# Designing a minibinder against NblA

The target is NblA, a small cyanobacterial protein involved in breaking down the light-harvesting phycobilisome.

Target sequence: MMKTQTLLPQFTIAELVFQVYHSGLLTPTHRQQLKTALLNDCLTEEDQTAINRLLHAVRRGWLKVVD

Starting binder, 84 residues: MPEEDWIKAFIIFIQEIIIDLIKKIESGEESKEQAIKILELLISILKFIEKEAKDDKDKGEEKKPIKPLIKFLKSLIKIIKKKQ

A model of the two together, with the target as the first chain:
Amino acid sequence: MMKTQTLLPQFTIAELVFQVYHSGLLTPTHRQQLKTALLNDCLTEEDQTAINRLLHAVRRGWLKVVD
Amino acid sequence: MPEEDWIKAFIIFIQEIIIDLIKKIESGEESKEQAIKILELLISILKFIEKEAKDDKDKGEEKKPIKPLIKFLKSLIKIIKKKQ
Repeated sequence: MMKTQTLLPQFTIAELVFQVYHSGLLTPTHRQQLKTALLNDCLTEEDQTAINRLLHAVRRGWLKVVD
Repeated sequence: MPEEDWIKAFIIFIQEIIIDLIKKIESGEESKEQAIKILELLISILKFIEKEAKDDKDKGEEKKPIKPLIKFLKSLIKIIKKKQ
């Protein structure tokens, strides 16, 4: 019998970075979600690249860090 | 956007990750291999922040924890590797 069971995913690092880019804001909620994803998921090279891009965007002023 | 705001925010973010990672390592919920990967990423982020903030005369207080934190993370990696 095939069980229709979905893993209810936490947002992946890539999904969170995408959300931050589209909003233009890095909020405390985004930072908490990134922490949870980092600690609960296997960290891939794709994830590391996404985080590095996020850091560069914040440094360049393309994203605002808000509290 | 003031540059010190993003520096402070990322240092706090990194500190929070370290605290929770240590808890997961101590409870056995985190593999040593994954812990090392996370720690190496945190070191790379700290080095990026240190490099990008080096020009600012007013960043001395916000940068103070960066070098000691990098040293701490490197020593933690050594400890994890030795216990394997």

The site is mostly helical, mixing nonpolar target residues such as L34, L39 and L55 with positively charged K35 and R59. The binder meets it with helices 1 and 2. Every structure and outcome here is computed, and none is a laboratory measurement.

Each trial makes a substitution in the reference, the best design so far, which is initially the starting binder.

## Trial 1

What does D20N do in binder helix 1?

Result: The variant is less likely to bind, by the model. D20 forms a salt bridge with target K35, whereas the N20 variant has no reliable placement. Asparagine is similar in size but neutral, suggesting that the charge matters.

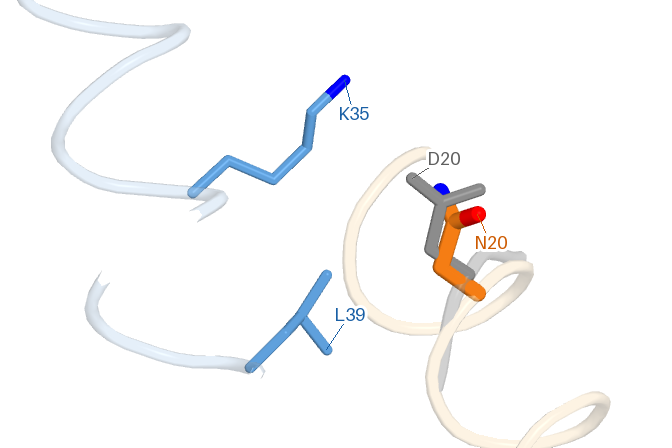
D20N near target K35 and L39, with the old side chain gray, the new one orange and target residues blue. In every panel, a dashed line is a polar contact in that particular model; the description keeps to bonds found in a majority of the models.

## Trial 2

How does E52T fare in helix 2?

Result: The calculation strongly disfavors it. E52 lies against target R59 and forms a salt bridge with it. Short, neutral threonine probably cannot replace that pairing, and the binder's position becomes uncertain.

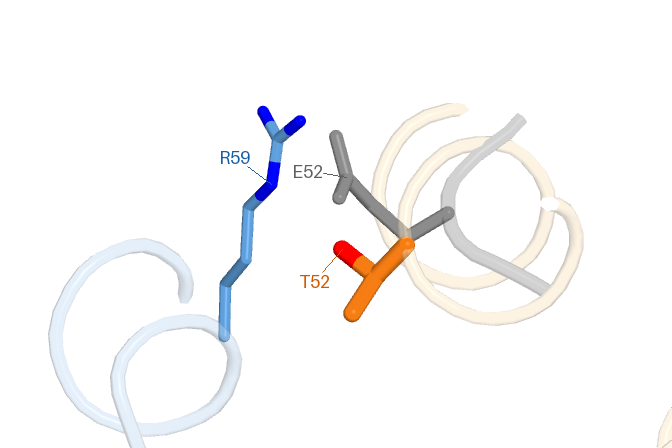
E52T beside target R59.

## Trial 3

What follows from E30D, in a binder loop?

Result: It is predicted to impair binding severely. E30 only grazes target L39, and aspartate keeps its charge, yet no dependable complex emerges. The contacts do not explain this.

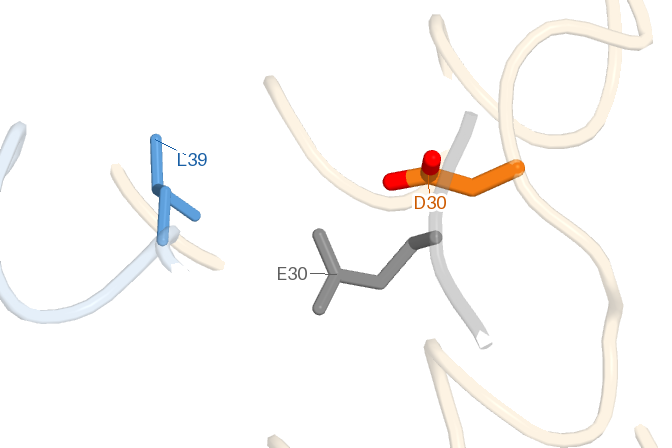
E30D near target L39.

## Trial 4

How does helix 1 respond to D20Y?

Result: The substitution is predicted to be very damaging, and the model cannot settle on an arrangement. Like asparagine, tyrosine lacks the charge to pair with target K35, and its bulk may add to the cost.

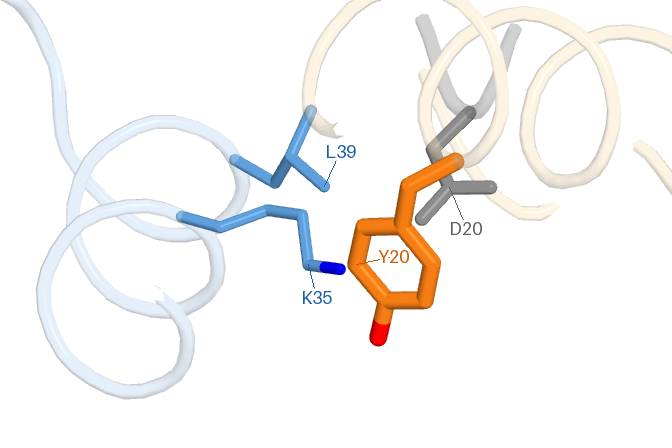
D20Y with target K35 and L39.

## Trial 5

What is the effect of reversing a charge with E52K?

Result: Binding becomes far less likely, by the model. Lysine replaces the partner of target R59 with a like charge, which plausibly repels it. No trustworthy pose remains.

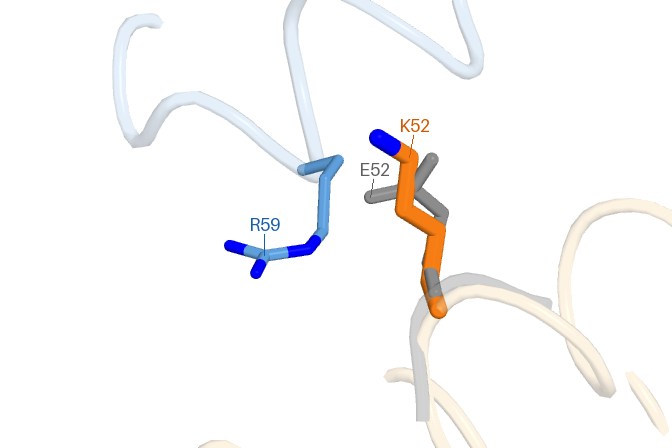
E52K near target R59, with the variant laid onto the earlier design's pose.

## Trial 6

How does I38M fare in helix 2?

Result: It is disfavored by the calculation. Binder I38 rests against target L39, while the methionine variant cannot be placed with confidence. Both residues are nonpolar, so methionine's longer, more flexible shape may be the difficulty.

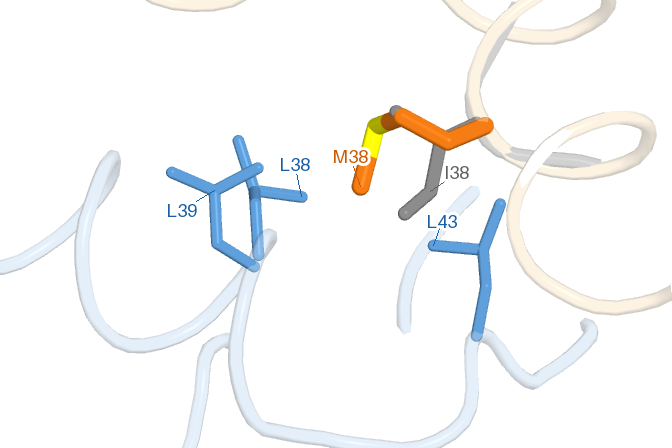
I38M among target L38, L39 and L43.

## Trial 7

What happens with I17E in helix 1?

Result: The model predicts greatly impaired binding. I17 lies along target K35. Glutamate might seem a natural partner for lysine, but the complex becomes ill-defined, suggesting that this position needs nonpolar contact with the lysine's carbon chain.

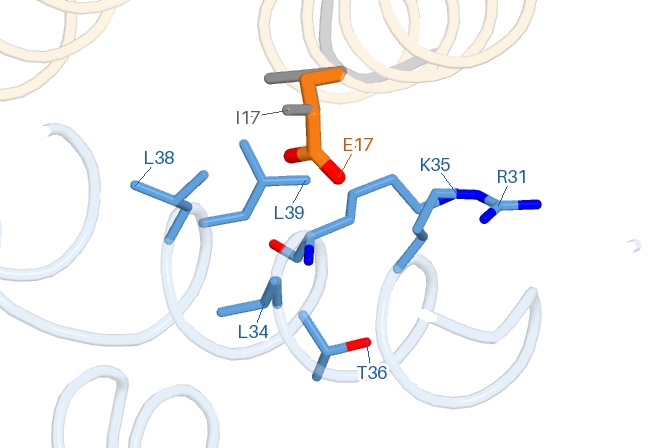
I17E near target K35, L38 and L39, with the variant laid onto the earlier design's pose.

## Trial 8

What does K24R do in helix 1?

Result: It is predicted to improve binding and becomes the reference. Like lysine, R24 touches target L39 and hydrogen-bonds to that residue's backbone and to target N40. The contacts are unchanged, though arginine's broad guanidinium group may make those bonds with better geometry.

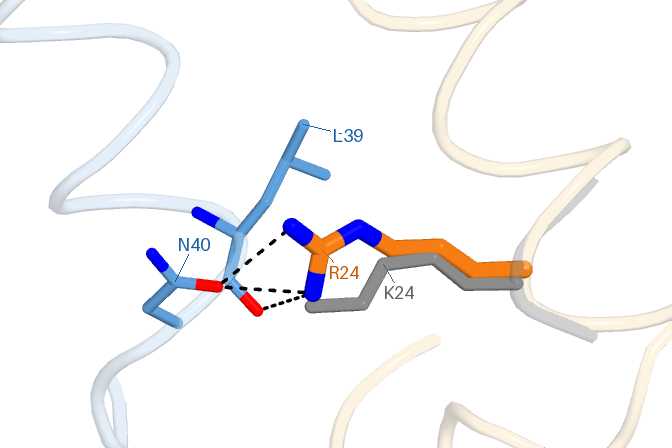
K24R beside target L39 and N40.

## Trial 9

What comes of I38L in helix 2?

Result: The calculation favors it, and it joins K24R in the reference. Binder residue 38 switches from target L39 to target L38. Binder F13 also gains target L38, while binder L21 loses target L39. Leucine branches farther from the backbone than isoleucine, which may fit this surface better.

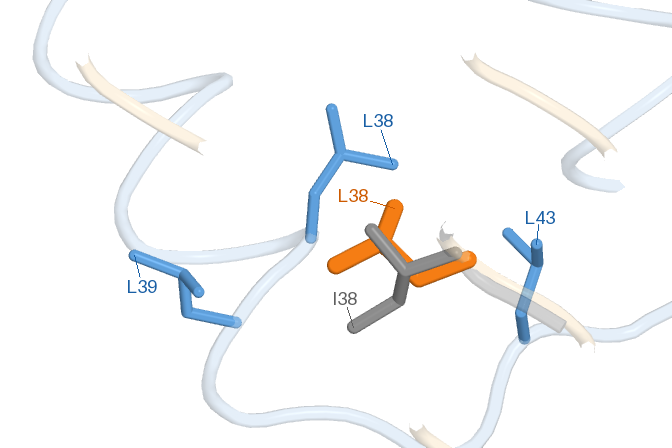
I38L among target L38, L39 and L43.

## Trial 10

How does L38Y fare at the same binder position?

Result: It is predicted to be highly damaging. Leucine's contact with target L38 gives way to an uncertain pose. Together with the methionine result, this suggests a space that suits compact, branched side chains.

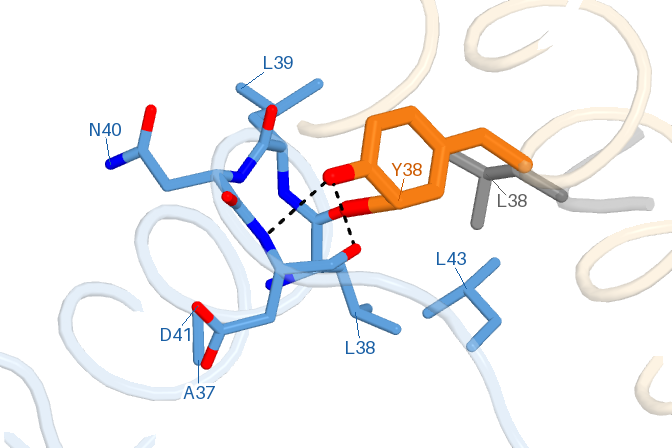
L38Y near target L38, L39, D41 and L43.

## Trial 11

What does E52L do in helix 2?

Result: This variant is much less likely to bind, by the model. Leucine still touches target R59 but cannot form the salt bridge. Binder I17 gains target L39, and binder F48 loses target H56. Nonpolar contact appears to be no substitute for the charge.

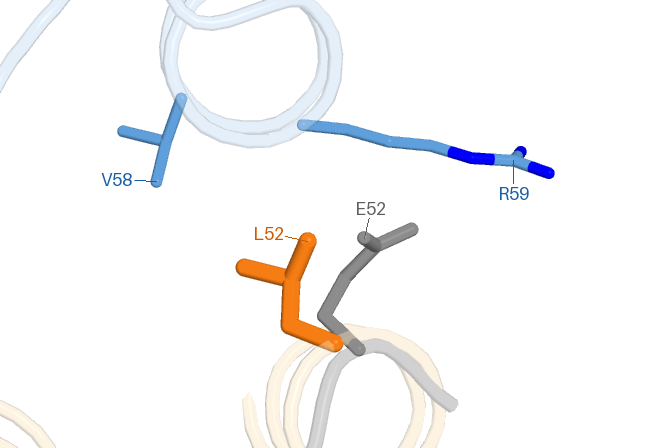
E52L near target V58 and R59, with the old binder laid onto the new pose.

## Trial 12

What is the effect of L41I in helix 2?

Result: It is strongly disfavored by the calculation. In the reference, L41 contacts target L43 and I51, but isoleucine keeps only L43. Binder L38 picks up target L43, while binder F48 loses target R59. Reach toward I51 seems important.

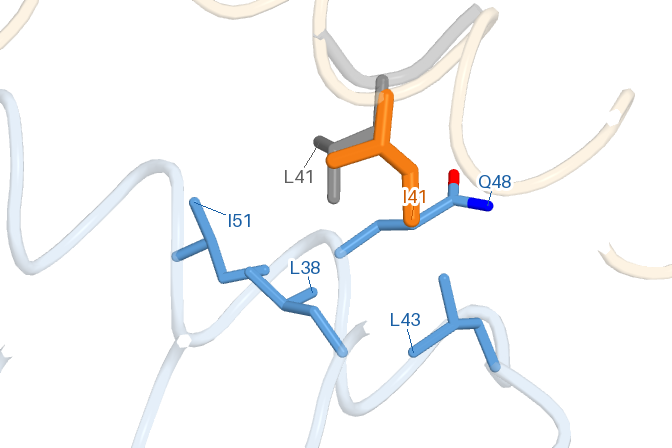
L41I among target L43, Q48 and I51.

## Trial 13

How does the complex respond to E52Q?

Result: Predicted binding suffers greatly. The binder adopts a different pose, in which Q52 leaves target R59, hydrogen-bonds to the backbone of target D41 and L43, and touches C42 and L43. Glutamine nearly matches glutamate in shape, so the charge probably helps hold the original orientation.

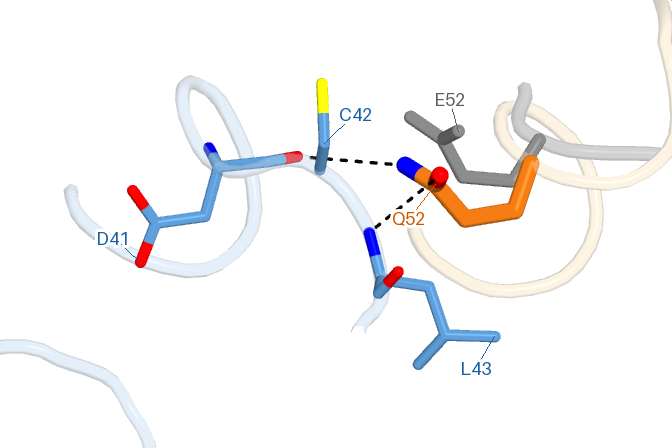
E52Q near target D41, C42 and L43, with the old binder laid onto the new pose.

## Trial 14

What follows from K37W in helix 2?

Result: It is predicted to do severe damage. K37 merely brushes target L43, whereas tryptophan settles against it. However, binder L41 loses target L43 and binder F48 loses target R59, so the large ring may displace more useful contacts.

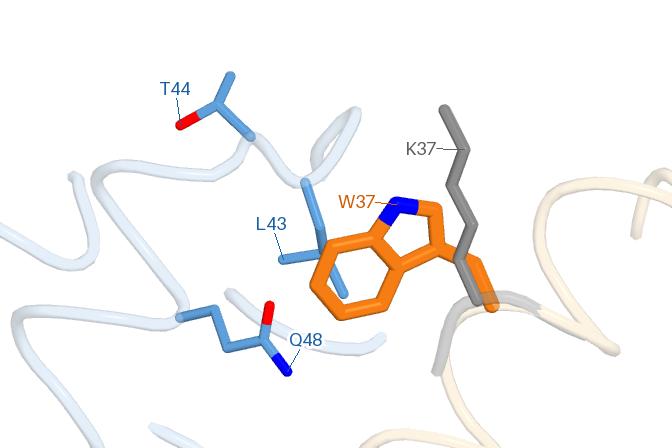
K37W near target L43, T44 and Q48.

## Trial 15

What does F10Y do in helix 1?

Result: The model makes binding far less likely. F10 nestles among target L26, L55 and V58, but the tyrosine variant has no convincing pose. Its added hydroxyl is probably costly to bury in this nonpolar patch.

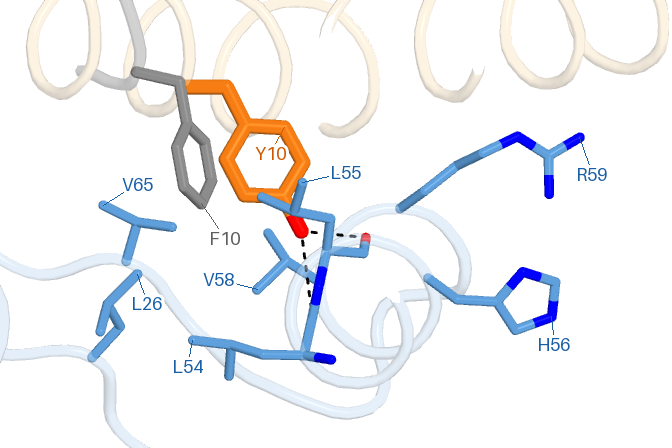
F10Y among target L26, L55 and V58.

## Trial 16

How does L41F fare in helix 2?

Result: It is predicted to be advantageous and is carried into the reference. Phenylalanine keeps target L43 and I51 and adds Q48, apparently supplying the reach that isoleucine lacks. Binder W6 gains target L55, and binder I17 and L21 gain target L39, although binder I45 slips away from target I51 and L55.

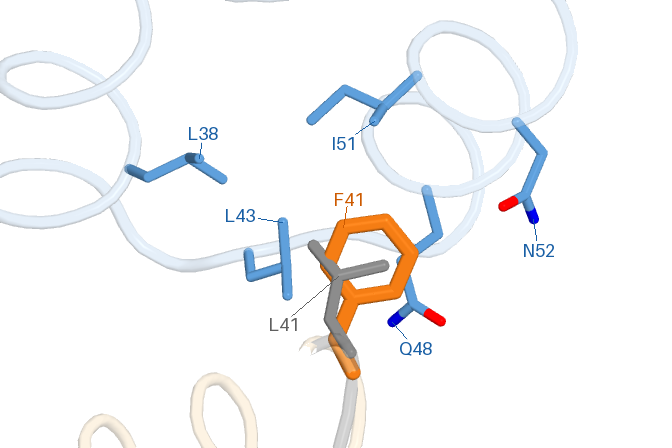
L41F among target L43, Q48 and I51.

## Trial 17

What happens with E29A, in a binder loop?

Result: It is predicted to be tolerated, with about the same outcome, so the reference stands. Neither side chain makes lasting contact with the target. Binder Q34 loses target C42 without evident cost.

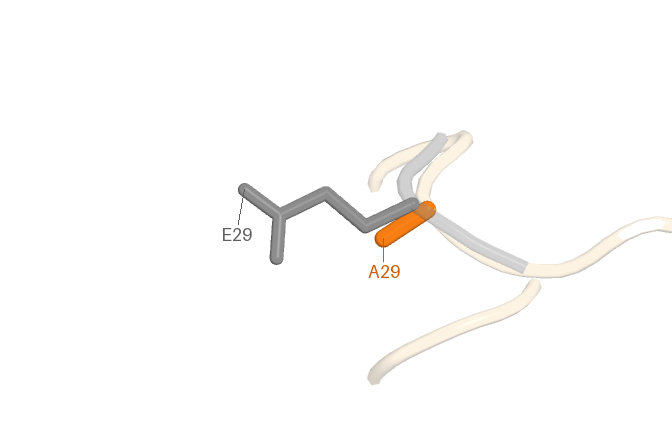
E29A, with no target residue close enough to be drawn.

## Trial 18

What is the effect of I45F in helix 2?

Result: The calculation disfavors it. I45 now only skims target I51 and L55, while phenylalanine presses against both and N52. Binder A9, F48 and I49 also gain target V65, N52 and L55, respectively. These gains do not explain the decline, but they show that more contact need not mean better predicted binding.

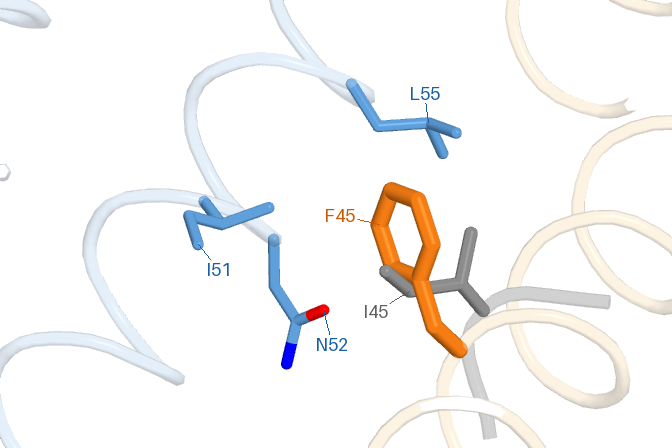
I45F near target I51, N52 and L55.

## The resulting design

The best design carries K24R + I38L + L41F. It has a confidently modelled interface and is far more likely to bind than the starting design, by the model.

Final sequence: MPEEDWIKAFIIFIQEIIIDLIKRIESGEESKEQAIKLLEFLISILKFIEKEAKDDKDKGEEKKPIKPLIKFLKSLIKIIKKKQ

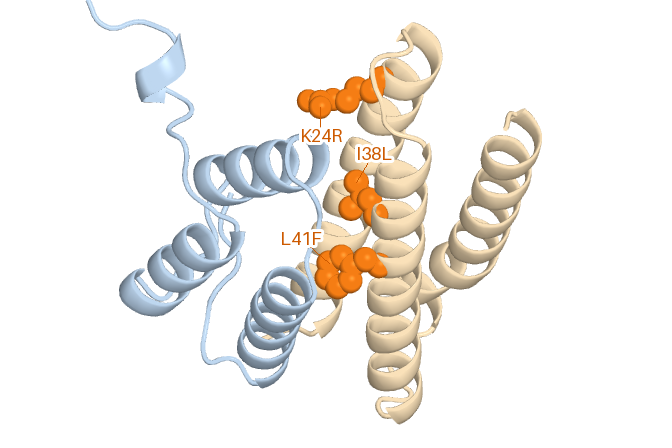
The final complex, with the target pale blue, the binder pale orange and side chains that differ from the start as orange spheres.

## What this target wants from a binder

The predictions favor a nonpolar core with closely fitted shapes: binder F10 against target L26, L55 and V58, I17 along target K35 and L39, leucine at binder 38 against target L38, and phenylalanine at binder 41 across target L43, Q48 and I51. Binder W6, F13 and F48 also make broad contact, though none is tested by substitution.

Around this core, the predictions favor acidic residues at binder 20 and 52, paired with target K35 and R59, and arginine at binder 24, hydrogen-bonding to the target's L39 backbone and N40.

They disfavor removing either acidic charge, adding polarity at binder 10 or 17, methionine or tyrosine at 38, isoleucine at 41, and the large rings tried at 37 and 45. Even loop positions need care: E29A is predicted to be harmless, while the seemingly mild E30D is strongly disfavored.